Client: The target is a DUF3343 domain-containing protein from Clostridium: MNRYCLVVFKNTIGAIKGEQKLKEDNLDIEVMPTPSVITGSCGICIRFNENILINVKESIENNQLEINGLYIKNEEGFSRL

My starting minibinder is: SDKEVAREMKELIYELLDEIDKFKKAMREAVEANGGSEEAEEILKEITEIFSHIQYELVQIIHKLDKIIN

Co-folded model of the target and the binder:
């Protein structure tokens, strides 16, 4: 069973721009509410399957997206990547 | 035009999203500044989650408006 990852942003404009760019790169992503345990970021984030993590990181770099962090969900909660 | 109206609605939604983020930040800062109790921290967490769900739904509205614009 694959885990999922979240990319979180400083503000909502950044999150929406991020969604647009990742979709343009044909990455299978989904907007969702940011879990409350992740503080310091805006209230929406982007969820994706861990098996595309490398592709998401490349897209973030190529599009120069400003992010607050990357997380992976495991049995114990979220771990910062 | 329908596209122009949709763009204007979208701009208003961006303003709402931004104001919600500002409110959540101000609320968190106020609780932290007052040495918030466990009860206050839990209520803050619950309210923050509610606002995050509201922001998620506003993004869904943006997606619908984009179908008109694009």
């Amino acid at each position: 069973m694959n885990r999922y990852c979240l990319v979180v942003f400083k503000n909502t404009i950044g999150a929406i721009k991020g969604e647009q760019k990742l979709k343009e790169d044909n990455l299978d992503i989904e907007v969702m509410p940011t879990p409350s345990v992740i503080t310091g970021s805006c209230g929406i984030c982007i969820r994706f399957n861990e098996n595309i993590l490398i592709n998401v990181k490349e897209s973030i770099e190529n599009n120069q997206l400003e992010i607050n962090g990357l997380y992976i969900k495991n049995e114990e909660g979220f771990s910062r990547l | 035009s329908d596209k122009e109206v949709a763009r204007e609605m979208k701009e208003l939604i961006y303003e709402l999203l931004d104001e919600i983020d500002k409110f959540k930040k101000a609320m968190r800062e106020a609780v932290e500044a007052n040495g918030g109790s466990e009860e206050a921290e839990e209520i803050l967490k619950e309210i923050t989650e509610i606002f995050s769900h509201i922001q998620y739904e506003l993004v869904q509205i943006i997606h619908k408006l984009d179908k008109i614009i694009n």

Where does it sit?

Consultant: Two binder helices cover the target's helical Thr12, Ile16 and Glu19, its strand residues Val31 to Pro33 and Ile44, and a loop carrying Cys42 and Gly43. All structures and outcomes here are computed, not measured.

Client: I'm planning Leu17Tyr and Lys45Tyr in the binder. Leu17 rests on target Thr12, and Lys45 grazes Ser36. What happens to binding?

Consultant: Predicted binding decreases, so the start remains the current lead. No reliable pose emerges, though tyrosine may be too bulky beside target Thr12.

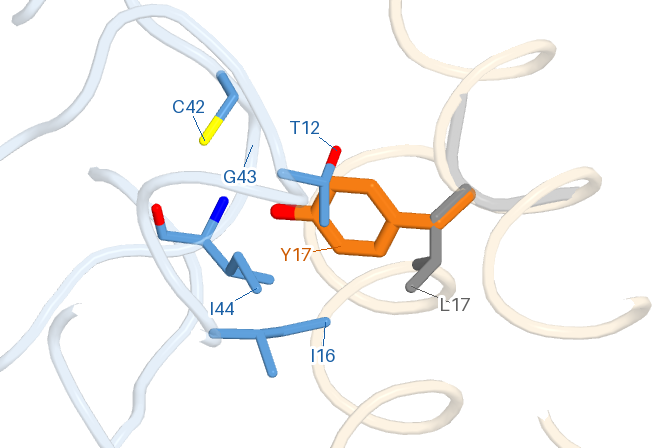
Leu17Tyr overlaid on the earlier pose, with the old side chain gray, the new orange, and target residues including Thr12 and Ile16 blue. The close-ups each come from a single predicted structure, whose polar contacts are dashed; only those that persist from model to model count as bonds in the text.

Client: Do Asp21Ser, Glu49Ser, Ser52Gln and Tyr56Phe make a weaker binder? On the target, Asp21 hydrogen-bonds to Thr12 and Gly43, Glu49 bonds to Ser36, Ser52 skims Gly43, and Tyr56 covers Val31 to Pro33.

Consultant: Not weaker, just equivalent in prediction, so the lead stays. Ser21 grazes target Gly43, Phe56 keeps only Pro33, and the other two disengage. The pose changes, which may offset those losses.

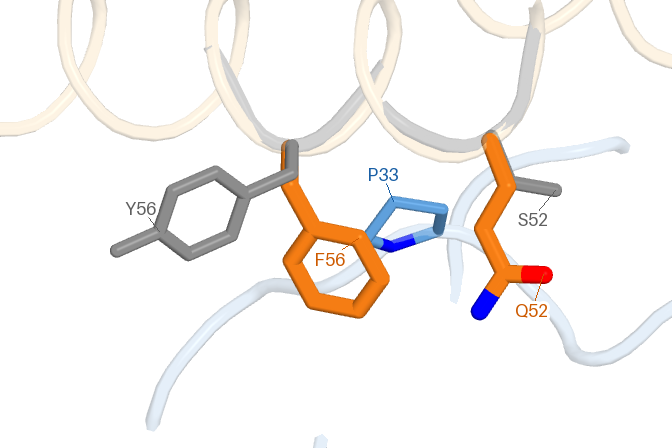
Tyr56Phe and Ser52Gln near target Pro33, with the old binder overlaid on the new pose.

Client: Do Tyr14Leu and Val59Ile make it stickier? Tyr14 touches target Ile16, while Val59 meets Val31 and Ile44.

Consultant: Yes, much stickier as modelled, and this becomes the current lead. Leu14 meets target Ile13 and Ile16, while Ile59 bridges Ile16 and Ile44. Binder Gln55 gains a hydrogen bond to Thr12 and contact with Ile44, though Asp21 releases the target loop. Both new aliphatic side chains plausibly suit this isoleucine patch.

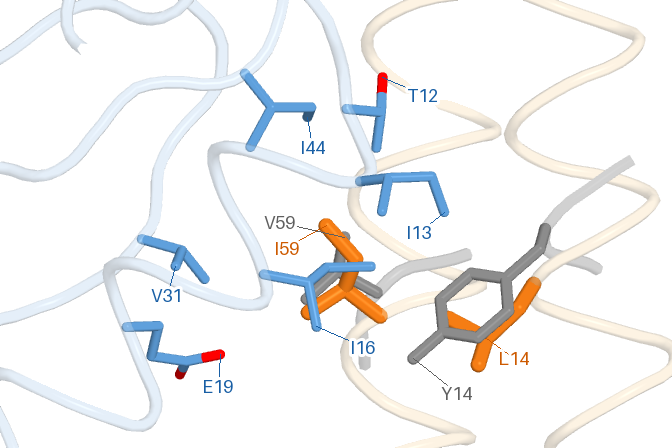
Val59Ile and Tyr14Leu with target Ile13, Ile16 and Ile44.

Client: Do Leu14Glu, Leu16Ile, Glu46Lys and Ile59Val compromise recognition? Leu14 and Ile59 cover that patch; binder Leu16 and Glu46 make no lasting contact.

Consultant: Yes, predicted recognition is badly compromised. Glu14 and Val59 both lose target Ile16, and Gln55 leaves Ile44. Poorer hydrophobic coverage is a likely cause.

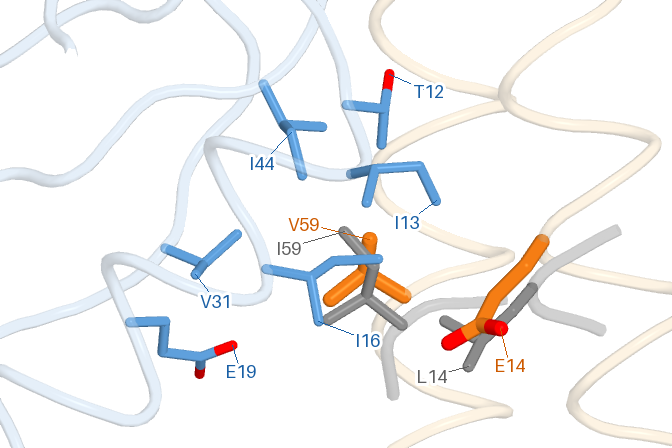
Ile59Val and Leu14Glu with target Ile13, Ile16 and Ile44.

Client: Would Lys24Ala, Ser37Thr, Glu49Asp and His53Asn give a stronger or weaker candidate? Lys24 brushes target Gly43, Glu49 bonds to Ser36, and the others have no steady partner.

Consultant: Stronger, the predictions suggest, and all four carry into the current lead. Ala24 settles on target Cys42, and binder Ser52 bonds to Gly43's backbone, though Leu14 loses Ile16. Asp49 and Asn53 only graze the target, and Thr37 stays clear. A small residue at 24 may let the target loop approach.

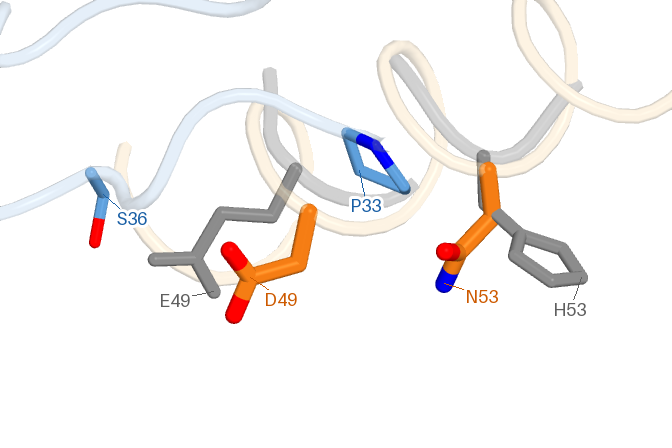
Glu49Asp and His53Asn with target Pro33 and Ser36.

Client: I'm planning Phe51His and Ser52Thr. Phe51 leans on target Cys42, and Ser52 touches Pro33 besides bonding to Gly43. What happens to binding?

Consultant: Computed binding decreases. His51 leaves target Cys42, and Thr52 touches Pro33 and Gly43 without the hydrogen bond. Either loss could matter.

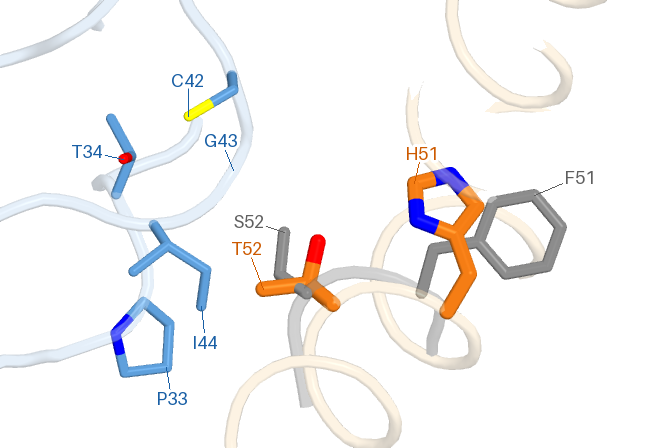
Ser52Thr and Phe51His with target Pro33, Cys42 and Gly43.

Client: Do Ile20Phe, Asp49Val, Gln55Leu and Tyr56Ile weaken it? Ile20 grazes target Cys42, Asp49 grazes Ser36, Gln55 bonds to Thr12 and Gly43, and Tyr56 covers Val31 to Pro33.

Consultant: Yes, it is predicted to be far weaker. Leu55 still packs but cannot form those bonds, Ile56 meets target Met32 and Ile44, and the others lack steady contact. Lost hydrogen bonds and strand coverage probably both contribute.

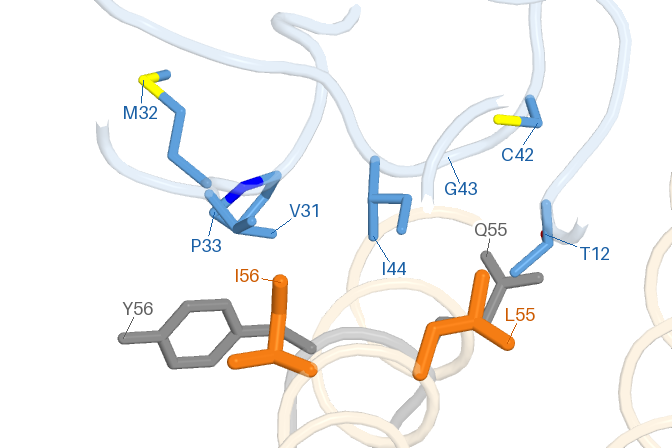
Tyr56Ile and Gln55Leu with target Thr12, Met32 and Ile44.

Client: Do Asp21Glu and Ala24Ser make it stickier? Asp21 sits against target Asn11 and Thr12, bonding to the latter, and Ala24 touches Cys42.

Consultant: No, less sticky as modelled. Glu21 keeps the bonds to target Thr12 but packs less, while Ser24 adds a bond to Cys42's backbone. The contacts don't readily explain the decline.

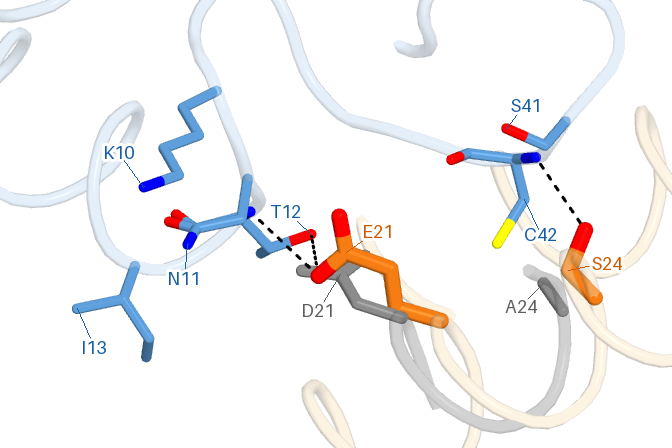
Asp21Glu and Ala24Ser with target Asn11, Thr12 and Cys42.

Client: Do Leu17Gln, Asp18Glu, Lys45Met and Asp49Ile compromise recognition? Leu17 rests on target Thr12, Asp18 skims Ile13, and the other two skim Ser36.

Consultant: Yes, severely, by prediction. Yet Gln17 keeps target Thr12, Glu18 meets Ile13, and Ile49 meets Ser36, so the contacts offer little explanation. Burying a polar group at 17 might be costly.

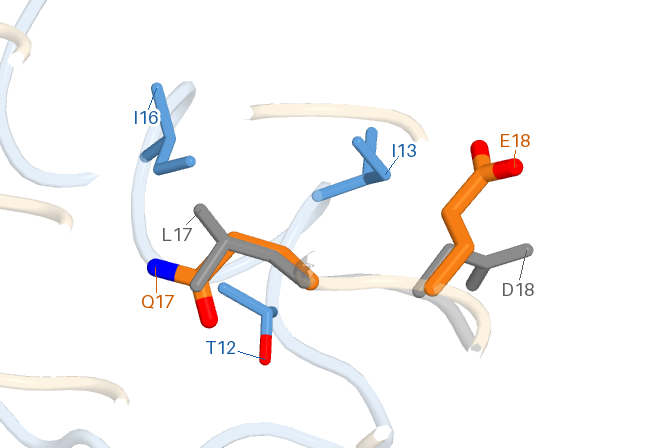
Leu17Gln and Asp18Glu with target Thr12, Ile13 and Ile16.

Client: Would Ser52Asp with Ile59Val be stronger or weaker? Ser52 bonds to target Gly43, and Ile59 bridges Ile16 and Ile44.

Consultant: Much weaker, the predictions suggest. Asp52 loses the bond, and both Val59 and Gln55 lose target Ile44. Aspartate may fail because it cannot donate a hydrogen bond as serine does.

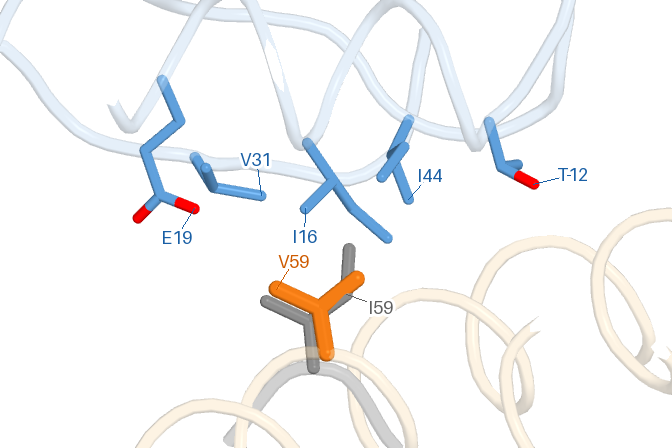
Ile59Val with target Ile16, Val31 and Ile44.

Client: I'm planning Ala24Leu, Asp49Gly, Gln55Asp and Gln60Met. Ala24 touches target Cys42, Gln55 bonds to Thr12 and Gly43, and Asp49 and Gln60 brush Ser36 and Val31 respectively. What happens?

Consultant: Expected binding decreases. Of these four, only Asp55 keeps contact, on target Ile44. It is probably too short for glutamine's bonds, and leucine may not fit beside Cys42.

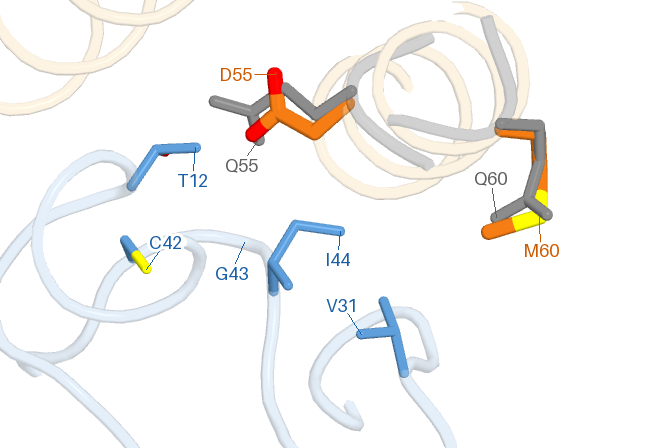
Gln55Asp and Gln60Met with target Thr12, Val31 and Ile44.

Client: Do Ala24Thr, Phe51Tyr, Gln55Ala and Tyr56Gly make a weaker binder? Ala24 and Phe51 share target Cys42, Gln55 links Thr12 and Gly43, and Tyr56 covers Val31 to Pro33.

Consultant: Yes, a far weaker one in prediction. All those contacts go, leaving Ala55 on target Ile44 and Gly56 just reaching it. Such small residues probably leave the interface underfilled.

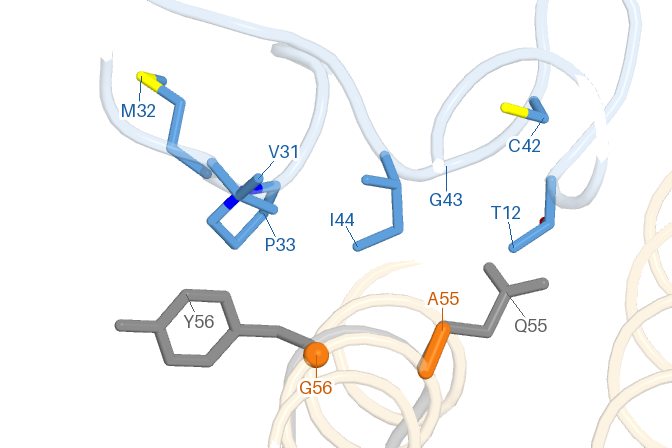
Gln55Ala and Tyr56Gly with target Thr12, Pro33 and Ile44.

Client: Do Leu14Glu, Ile20Ala, Asn53Ser and Gln55Arg make it stickier? Leu14 meets target Ile13, Ile20 grazes Cys42, Asn53 grazes Pro33, and Gln55 links Thr12 and Gly43.

Consultant: No, far less sticky as computed. Arg55 bonds to target Thr12 but not Gly43, Glu14 stays on Ile13, and the light contacts vanish. The broken link and added charges may share the blame.

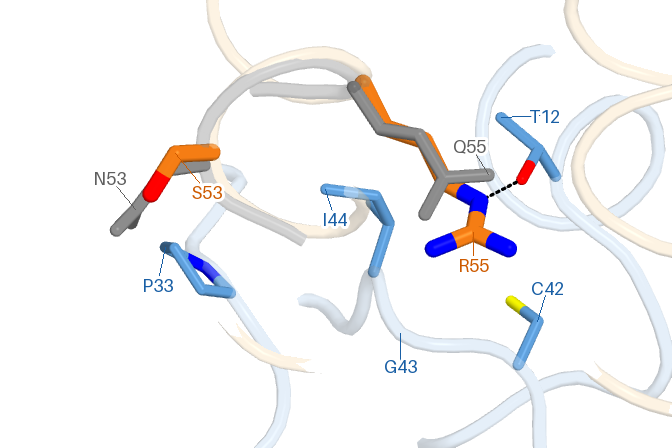
Gln55Arg and Asn53Ser with target Thr12, Pro33 and Gly43.

Client: Do Ala24Ser, Phe51Val, Ser52Asn and His63Asp compromise recognition? The first two positions touch target Cys42, Ser52 bonds to Gly43, and His63 bonds to Glu19.

Consultant: Yes, modelled recognition suffers greatly. Ser24 and Val51 miss target Cys42, and Asn52 bonds to Thr34's backbone instead. Asp63 lies near target Glu19, where like charges probably repel.

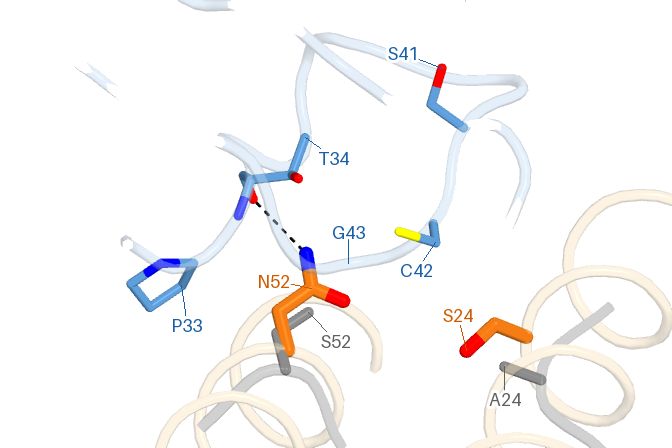
Ser52Asn and Ala24Ser with target Thr34, Cys42 and Gly43.

Client: Would a design with Asp21Leu, Arg28Thr, Phe51Met and Ile59Val be stronger or weaker? Asp21 bonds to target Thr12, Arg28 brushes Gly40, Phe51 touches Cys42, and Ile59 bridges Ile16 and Ile44.

Consultant: Far weaker, by prediction. Leu21 touches target Asn11 and Cys42, Thr28 and Met51 disengage, and Val59 keeps its partners. Losing the bonds from Asp21 to Thr12 and from Ser52 to Gly43 likely contributes.

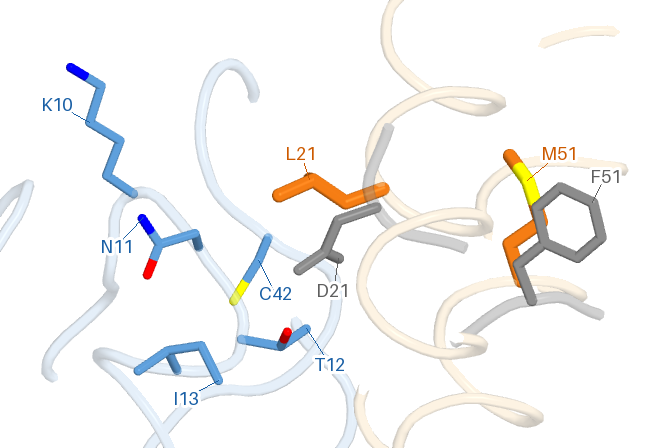
Asp21Leu and Phe51Met with target Asn11, Thr12 and Cys42.

Client: I'm planning just two mutations, Leu14Glu and Ile59Val, where the binder covers target Ile13, Ile16 and Ile44. What happens to binding?

Consultant: Predicted binding decreases. Both positions keep their partners, but binder Gln55 slips off target Ile44. A charge and a shorter side chain probably suit this hydrophobic patch less well.

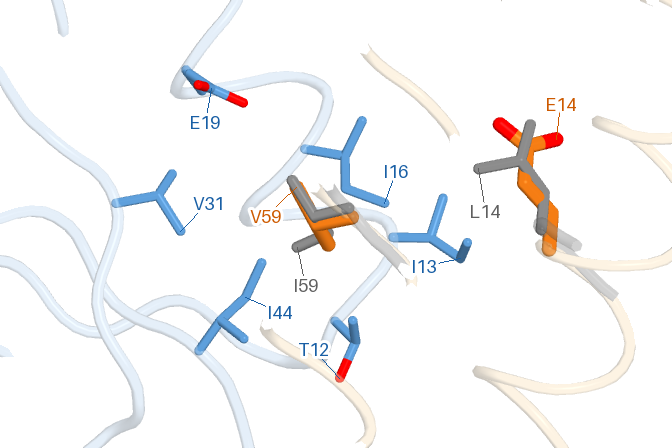
Ile59Val and Leu14Glu with target Ile13, Ile16 and Ile44.

Client: Do Leu14Tyr, Phe51Ile, Ser52Leu and Ile62Val weaken it? Leu14 meets target Ile13, Phe51 touches Cys42, Ser52 bonds to Gly43, and Ile62 skims Ile16.

Consultant: Yes, it is expected to be much weaker. There is no dependable pose to interpret, though leucine's side chain cannot supply Ser52's hydrogen bond.

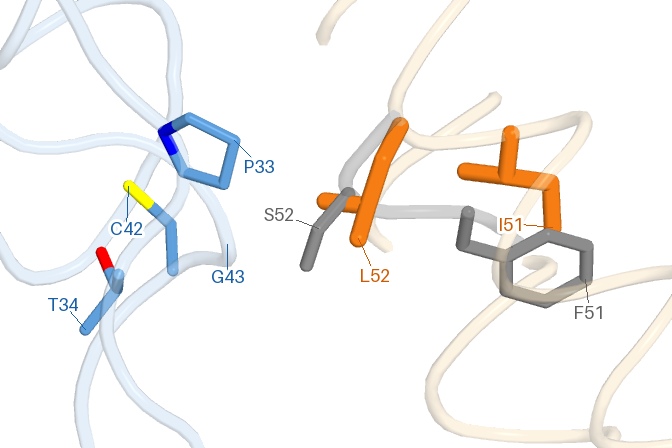
Ser52Leu and Phe51Ile with target Pro33, Cys42 and Gly43.

Client: Which design comes out best?

Consultant: The one carrying Tyr14Leu, Lys24Ala, Ser37Thr, Glu49Asp, His53Asn and Val59Ile. It has a confidently modelled interface and far better predicted binding than the start: SDKEVAREMKELILELLDEIDKFAKAMREAVEANGGTEEAEEILKEITDIFSNIQYELIQIIHKLDKIIN

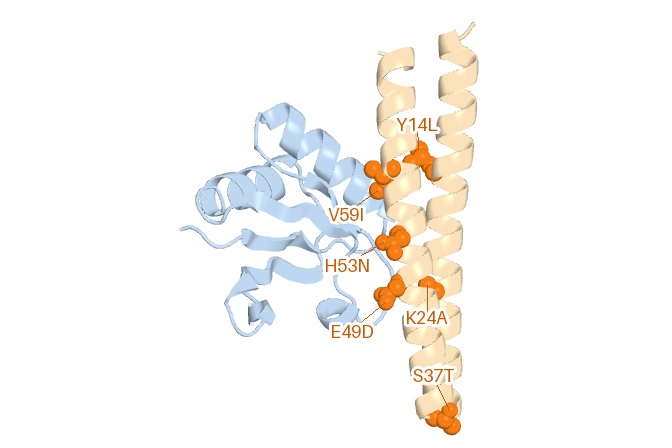
The final complex, with the target pale blue, the binder pale orange, and side chains that differ from the start as orange spheres.

Client: So what does this target want from a binder?

Consultant: The predictions favor aliphatic Leu14 and Ile59 against the target's isoleucines, Leu17 on its Thr12, and aromatic Tyr56 across its Val31 to Pro33. Around target Cys42, they favor small Ala24 alongside Thr48 and Phe51.

They also favor polar side chains with the right reach: Asp21 bonding to target Thr12, Ser52 to the Gly43 backbone, Gln55 to both, and His63 to Glu19.

In this pose, they argue against acidic residues at binder positions 14, 52, 55 and 63, extra bulk at 24 and 52, and trimming 55, 56 or 59. Because the mutations always come in groups, each single-position preference remains an inference.